User: The target is a DUF7674 family protein from Micromonosporaceae: MTTETEFVQAFVDRFPVLRPDYDDHVEDMGELLPHVIFGVGEGFTDRIVDAYLGDDDPLDWRSVLMFFEEHFDRGDRGIDEVLVTSFLDRLPWSNQPGYDLVDQLPEQLRTRFDLLRPTAGATRDS
The starting binder is a nanobody: DVQLQASGGGSVQAGGSLRLSCVASQNLTNNDLVGWYRQVPGSQRERVALIFVKFIHYAGSVEGRFTISRDNAKNSIYLQMNNLKPEDSAVYYCRAKRRETYWGQGTQVTVSS

The predicted pose of the binder on its target:
């Protein structure tokens, strides 16, 4: 079991509202694939953005961001790669709903996000 | 909606090779999950290979023998199958997933001993 796999399991344990999505992923894929569960359409990243945009979502997106910040940049390349490529790089662009979530990123995540994208209103194919 | 058309199946002796192709009706990007699944009658459909962004995953039974690839300019997904075994016989389905999942109709692969 890889550290990024353990990270995803810890994430779902901390936020049990995600358990049905986790179970569906494992059934569909036959195993846990950390980059896929986060980055695919309607995956965890989209789910977090939807929670930010929603009024009554049981997923506490503020706590999610703090959980990611606690695990990010701690010397684990596997965890960092999931958070960079499958979360940060999958966040909305400035012309898409939910982009304001970027302004809520904690310090380490925001610093890395800024390296992935120019600071002026860059857009990407959605 | 995305329509997928799979082709390239056929009959081959054990040890042989086949190349499956799947053409999508819409542009695919690296952000679309694409892959190949297979099914033997009476069994569940199983994952053979997939690509998501730069990440490629294979079923253990085919790793080292099969190679998945994609060509976004041609809206195409490929499966190169080398050193085929009788247990590889199945209907092979291509898949694409954005928010929704789309399946091809399937192409039969038959490997004789």
């Amino acid at each position: 079991m890889t550290t990024e796999t353990e990270f995803v399991q810890a994430f779902v344990d901390r936020f049990p509202v995600l358990r049905p999505d986790y179970d569906d992923h494992v059934e569909d894929m036959g195993e846990l694939l950390p980059h896929v569960i986060f980055g695919v359409g309607e995956g965890f990243t989209d789910r977090i953005v939807d929670a930010y945009l929603g009024d009554d979502d049981p997923l506490d997106w503020r706590s999610v961001l703090m959980f990611f910040e606690e695990h990010f940049d701690r010397g684990d390349r596997g965890i960092d790669e999931v958070l960079v490529t499958s979360f940060l790089d999958r966040l909305p662009w400035s012309n898409q709903p939910g982009y304001d979530l970027v302004d809520q990123l904690p310090e380490q995540l925001r610093t890395r996000f800024d390296l992935l994208r120019p600071t002026a209103g860059a857009t990407r194919d959605s | 909606d995305v329509q997928l058309q799979a082709s390239g199946g056929g009959s081959v002796q054990a040890g042989g090779s086949l190349r499956l192709s799947c053409v999508a009706s819409q542009n695919l990007t690296n952000n679309d999950l694409v892959g190949w699944y297979r099914q033997v009658p009476g069994s569940q459909r199983e994952r053979v290979a997939l690509i998501f962004v730069k990440f490629i995953h294979y079923a253990g039974s085919v790793e080292g023998r099969f190679t998945i690839s994609r060509d976004n300019a041609k809206n195409s997904i490929y499966l190169q199958m080398n050193n085929l075994k009788p247990e590889d016989s199945a209907v092979y389905y291509c898949r694409a997933k954005r928010r929704e999942t789309y399946w091809g109709q399937g192409t039969q692969v038959t490997v004789s001993s």
How does it sit?

Advisor: Numbering sequentially along each chain, binder L33 and F52 pack against the target's V36 and V40, with F52 and F55 on its H35. Binder R47, K54, R95 and R99 form salt bridges with target E31, E81, D28 and E42/D46, respectively. All structures and outcomes here are computed, so however plausible, they remain unmeasured.

User: After N to D at position 31 and F to N at position 55, does it bind more or less avidly?

Advisor: Apparently neither; predicted binding is about unchanged. D31 gains salt bridges with target R90 and R124, while N55 and K54 lose target E81, perhaps offsetting them. The start remains the incumbent, the best design so far.

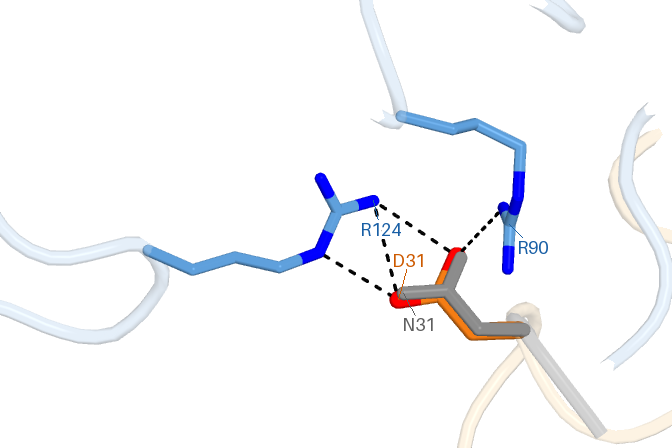
N to D at position 31 by target R90 and R124, with the old side chain gray, the new orange and the target blue. Each close-up shows one of several predicted models, with close polar atoms joined by dashes; the text goes by what most predictions agree on, which may be fewer bonds.

User: Are N to R at position 31 and R to Y at position 99 a gain or a loss?

Advisor: A predicted gain, and both carry forward. R31 pairs with target D89 and hydrogen-bonds to the backbone there and at T85, despite the like-charged R90 nearby. Y99 trades salt bridges for packing on target G41 and E42. Neither replacement can claim the credit alone.

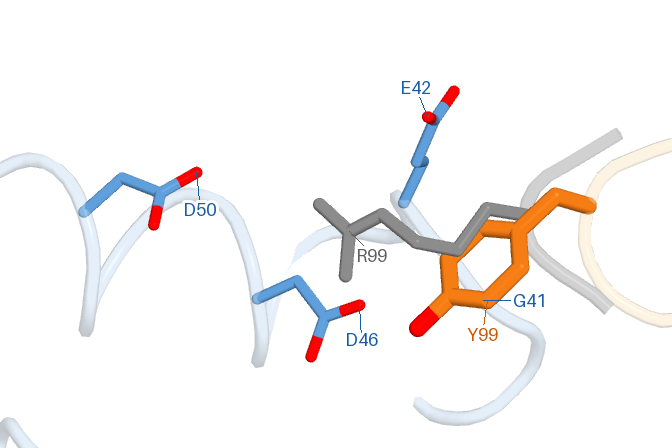
R to Y at position 99, with target G41, E42 and D46.

User: Are F to L at position 55 and Y to F at position 99 favourable?

Advisor: No, strongly unfavourable in the prediction, so the incumbent stays. F55 had covered target H35, E81 and T85, but no reliable pose emerges to show what changes.

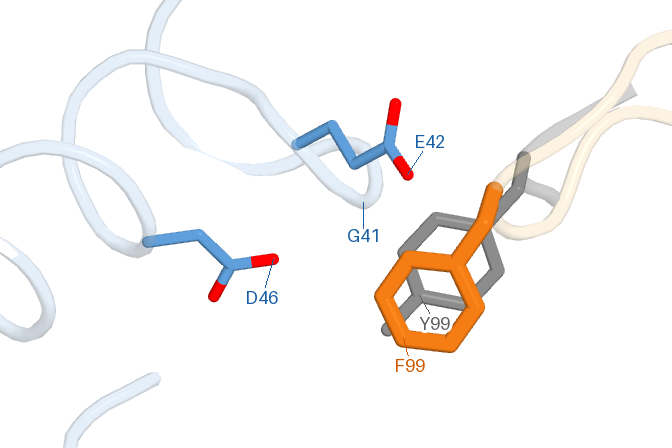
Y to F at position 99, with target G41, E42 and D46.

User: State whether L to M at position 33, H to S at position 57 and Y to N at position 99 are favourable.

Advisor: Favourable, as modelled; this becomes the incumbent. M33 keeps target M29 and V40 but loses V36, S57 gives up a hydrogen bond to target E31, and N99 retains only target E42. However, binder Y37 now hydrogen-bonds to target D28, and binder L50 meets target M29 and L33, suggesting closer seating.

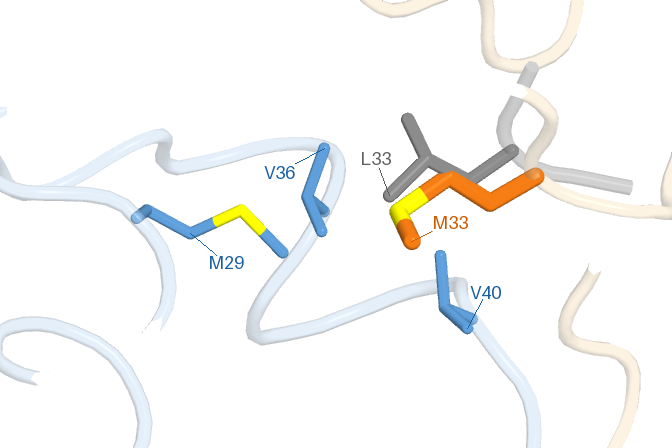
L to M at position 33, with target M29, V36 and V40.

User: Are S to I at position 57 and R to N at position 95 expected to increase affinity?

Advisor: No; a large decrease is expected, and both are dropped. The pose is uncertain, but crowding near target L33 or losing binder R95's bridge to target D28 could contribute.

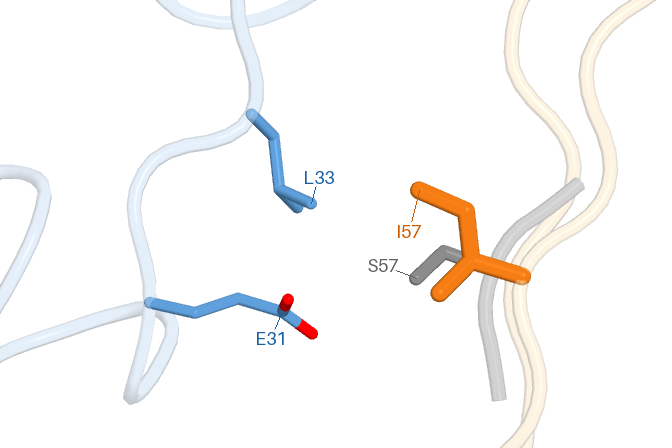
S to I at position 57, with target E31 and L33.

User: After N to K at position 99, is binding tighter or looser?

Advisor: Neither, by prediction, so N99 stays. Lysine adds a salt bridge to target D46, possibly worth little because water competes for both charges.

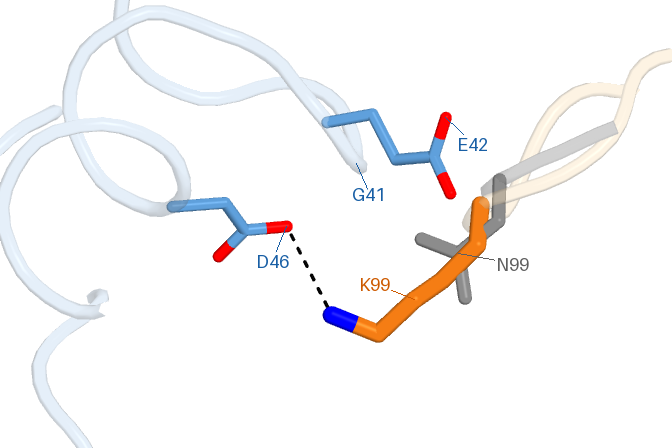
N to K at position 99, with target G41, E42 and D46.

User: Gain or loss: S to N at position 57, N to R at position 99 and T to S at position 101?

Advisor: A predicted loss; the incumbent holds. R99 bridges to target E42 and D46, and position 101 makes no lasting contact. N57 still touches target L33, but binder L50 loses it and binder Y37 loses target D28.

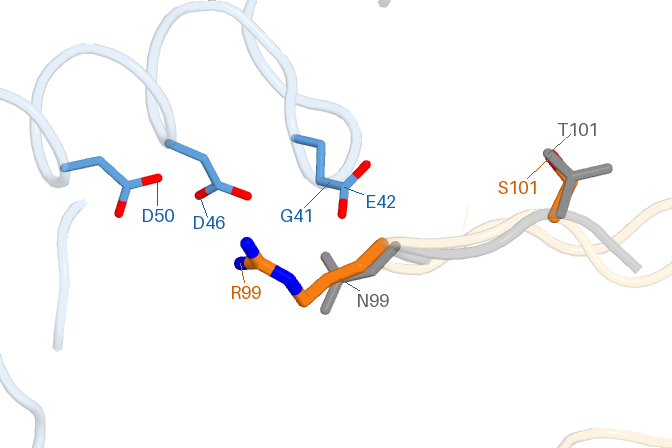
N to R at position 99 and T to S at position 101, with target E42 and D46.

User: Are R to N at position 31, N to R at position 99 and T to S at position 101 favourable?

Advisor: Neutral, as computed, and not kept. N31 exchanges the bridge to target D89 for a hydrogen bond to target R90. Since the other two replacements recur here without a net loss, N57 is the likelier cause of the previous decline.

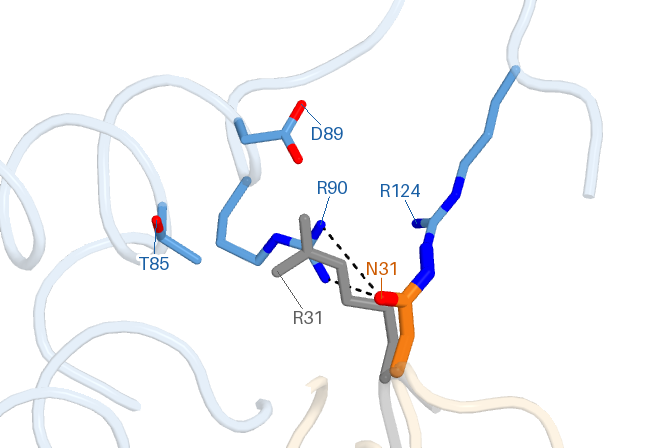
R to N at position 31, with target T85, D89, R90 and R124.

User: State how R to Y at position 31 and V to I at position 53 fare.

Advisor: They look neutral in the model, leaving the incumbent in place. Y31 has no stable contact, but I53 packs against target R90 and binder D32 pairs with it, perhaps compensating.

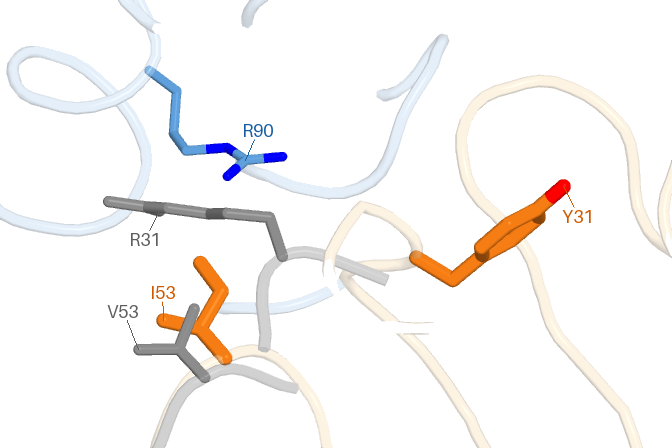
R to Y at position 31 and V to I at position 53 near target R90, with the old binder laid onto the new pose.

User: Is F to Y at position 52 expected to increase affinity?

Advisor: Yes, an increase is expected, making a new incumbent. The ring still lies against target H35, V36, G39 and V40, and gains a hydrogen bond to the G39 backbone. The added hydroxyl probably anchors it without sacrificing packing.

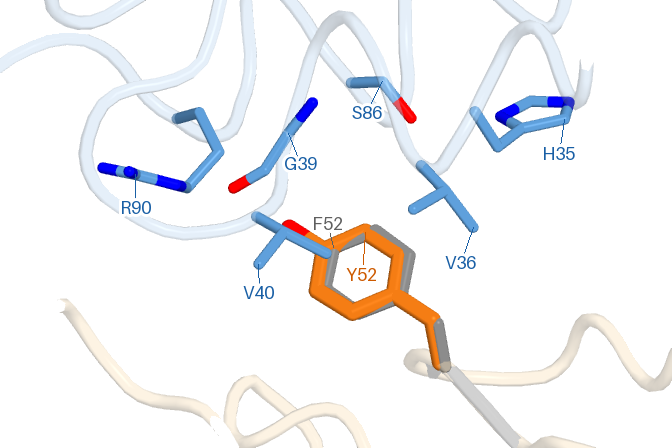
F to Y at position 52, with target H35, V36, G39 and V40.

User: After R to L at position 31, Y to F at position 52 and K to M at position 97, is binding stronger or weaker?

Advisor: Much weaker, the model suggests; none is kept. L31 loses contact and F52 loses the hydrogen bond to target G39. M97 still touches target V40, but binder R98 and N99 release target G41 and E42. These losses may compound.

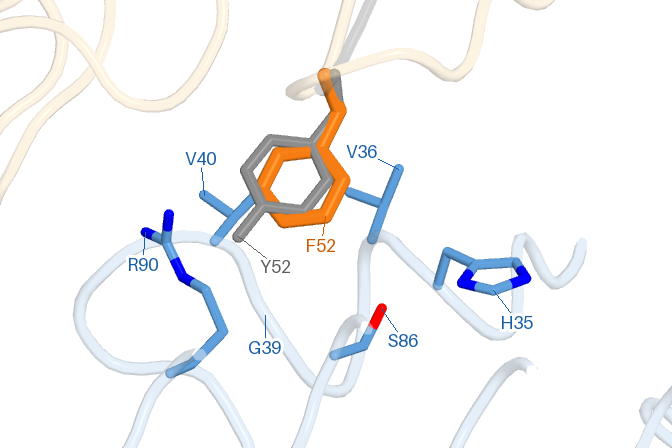
Y to F at position 52, with target H35, V36, G39 and V40.

User: Gain or loss: V to L at position 53, S to V at position 57 and Y to N at position 58?

Advisor: A modelled loss, so all are discarded. Positions 53 and 58 only graze the target beforehand. V57 keeps target L33, but binder L50 leaves target M29 and L33, possibly displaced by the branched valine.

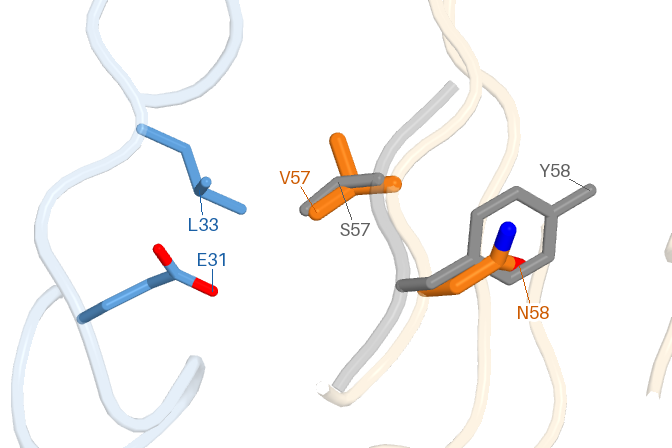
S to V at position 57 and Y to N at position 58, with target E31 and L33.

User: Is S to D at position 57 favourable?

Advisor: No, it is predicted to be unfavourable; serine stays. Aspartate stops touching target L33 and sits near target E31, which likely repels it. Binder Y37 and L50 lose their contacts too.

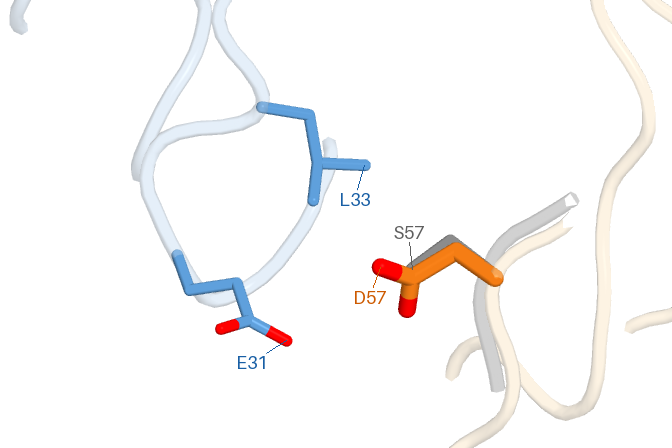
S to D at position 57, with target E31 and L33.

User: State whether Y to F at position 52, K to R at position 54 and S to H at position 57 are favourable.

Advisor: Unfavourable, as computed; the incumbent stands. The hydrogen bond to target G39 goes, and R54 fails to keep lysine's bridge to target E81. H57 touches target L33, while binder L50 again loses it.

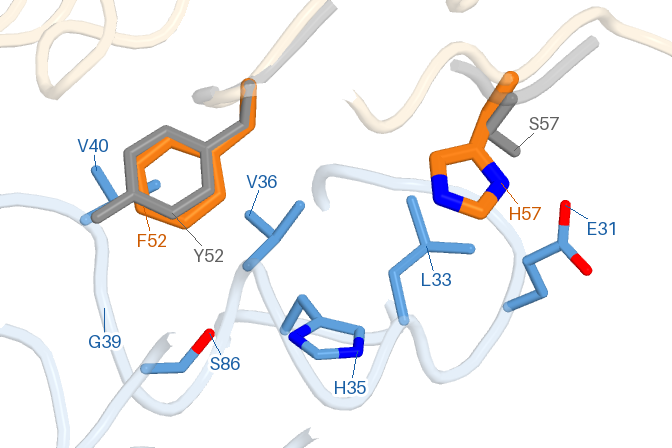
Y to F at position 52 and S to H at position 57, with target E31, L33 and G39.

User: Should Y to F at position 52, F to L at position 55 and R to N at position 98 raise affinity?

Advisor: No; a decrease is expected, and none carries forward. Hydrogen bonds to target G39 and G41 disappear, and L55 merely brushes target V36, leaving H35, E81 and T85. Removing the Y52 hydroxyl could suffice, so leucine's share is unclear.

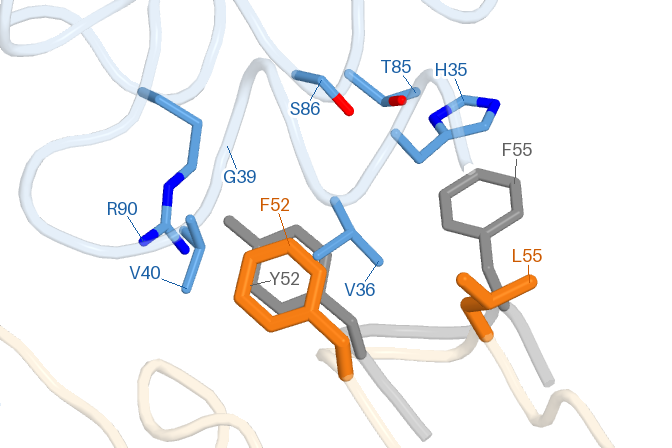
Y to F at position 52 and F to L at position 55, with target H35, V36, G39 and T85.

User: After F to Y at position 55, does it bind more or less avidly?

Advisor: Apparently neither, in the model, so F55 remains. Tyrosine keeps target H35 while losing E81 and T85, suggesting H35 is the more important partner.

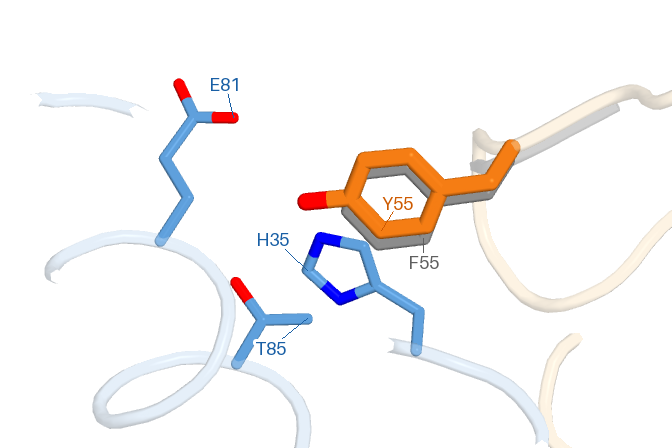
F to Y at position 55, with target H35, E81 and T85.

User: Is R to H at position 98 a gain or a loss?

Advisor: A predicted wash; R98 stays. The hydrogen bond to target G41 joins two backbones, which probably explains why histidine serves equally well.

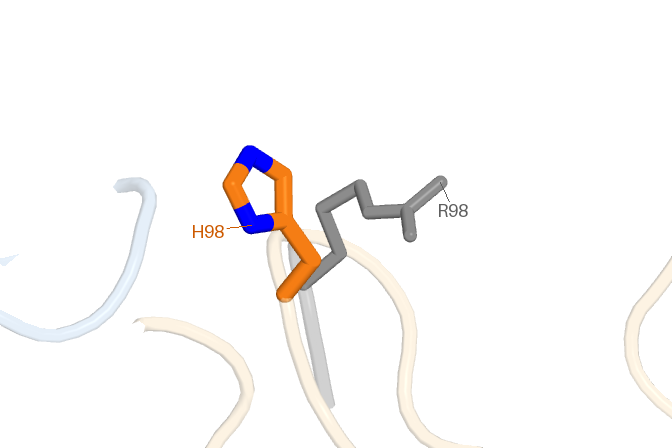
R to H at position 98, with no target residue close enough to draw.

User: Are V to N at position 53 and T to S at position 101 favourable?

Advisor: Neutral by prediction, and not adopted. Position 53 skims target T85 either way, and position 101 still has no lasting contact.

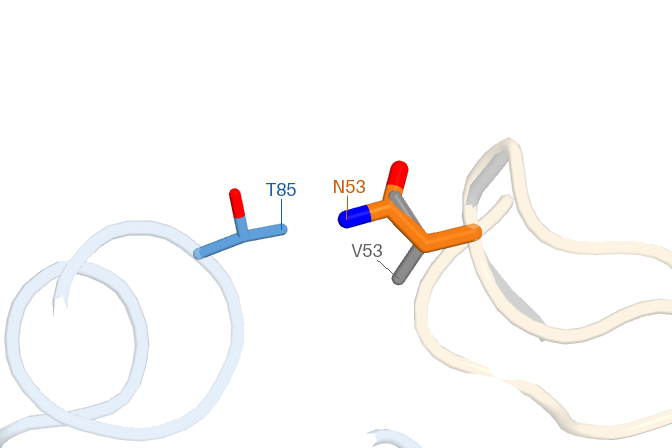
V to N at position 53, with target T85.

User: Which design is best overall, and what does this target want?

Advisor: The incumbent from step 10, predicted to bind far better than the start: DVQLQASGGGSVQAGGSLRLSCVASQNLTNRDMVGWYRQVPGSQRERVALIYVKFISYAGSVEGRFTISRDNAKNSIYLQMNNLKPEDSAVYYCRAKRNETYWGQGTQVTVSS

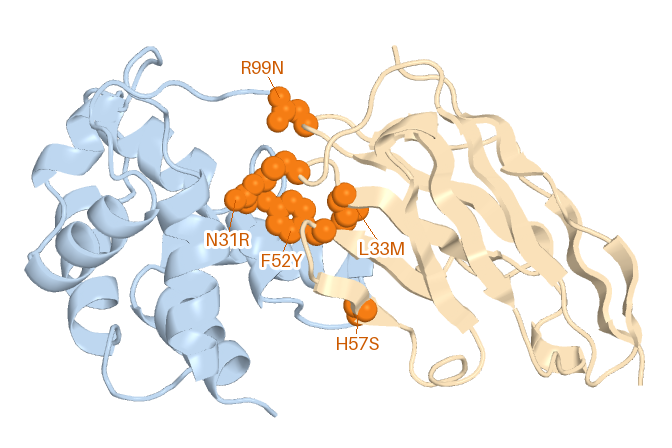
The final complex, target pale blue and binder pale orange, with changed side chains as orange spheres.

The predictions favor a nonpolar centre, with binder M33 and L50 covering target M29, L33 and V40. Tyrosine at binder position 52, packing while bonding to the target's G39 backbone, is the one gain isolated to a single replacement. Position 55 accepts either F or Y against target H35, and position 57 does best with a small, uncharged serine.

Around that centre, the best model pairs binder R31, R47, K54 and R95 with target D89, E31, E81 and D28, although R31 appears replaceable. Binder Y37 also bonds to target D28, and the backbone at position 98 to target G41. Extra positive charge at position 99 brings no predicted gain.

The predictions argue against removing the Y52 hydroxyl or putting an acid at position 57. More tentatively, since these changes come only in combinations, they disfavor bulkier residues at 57, leucine at 55 and losing R95.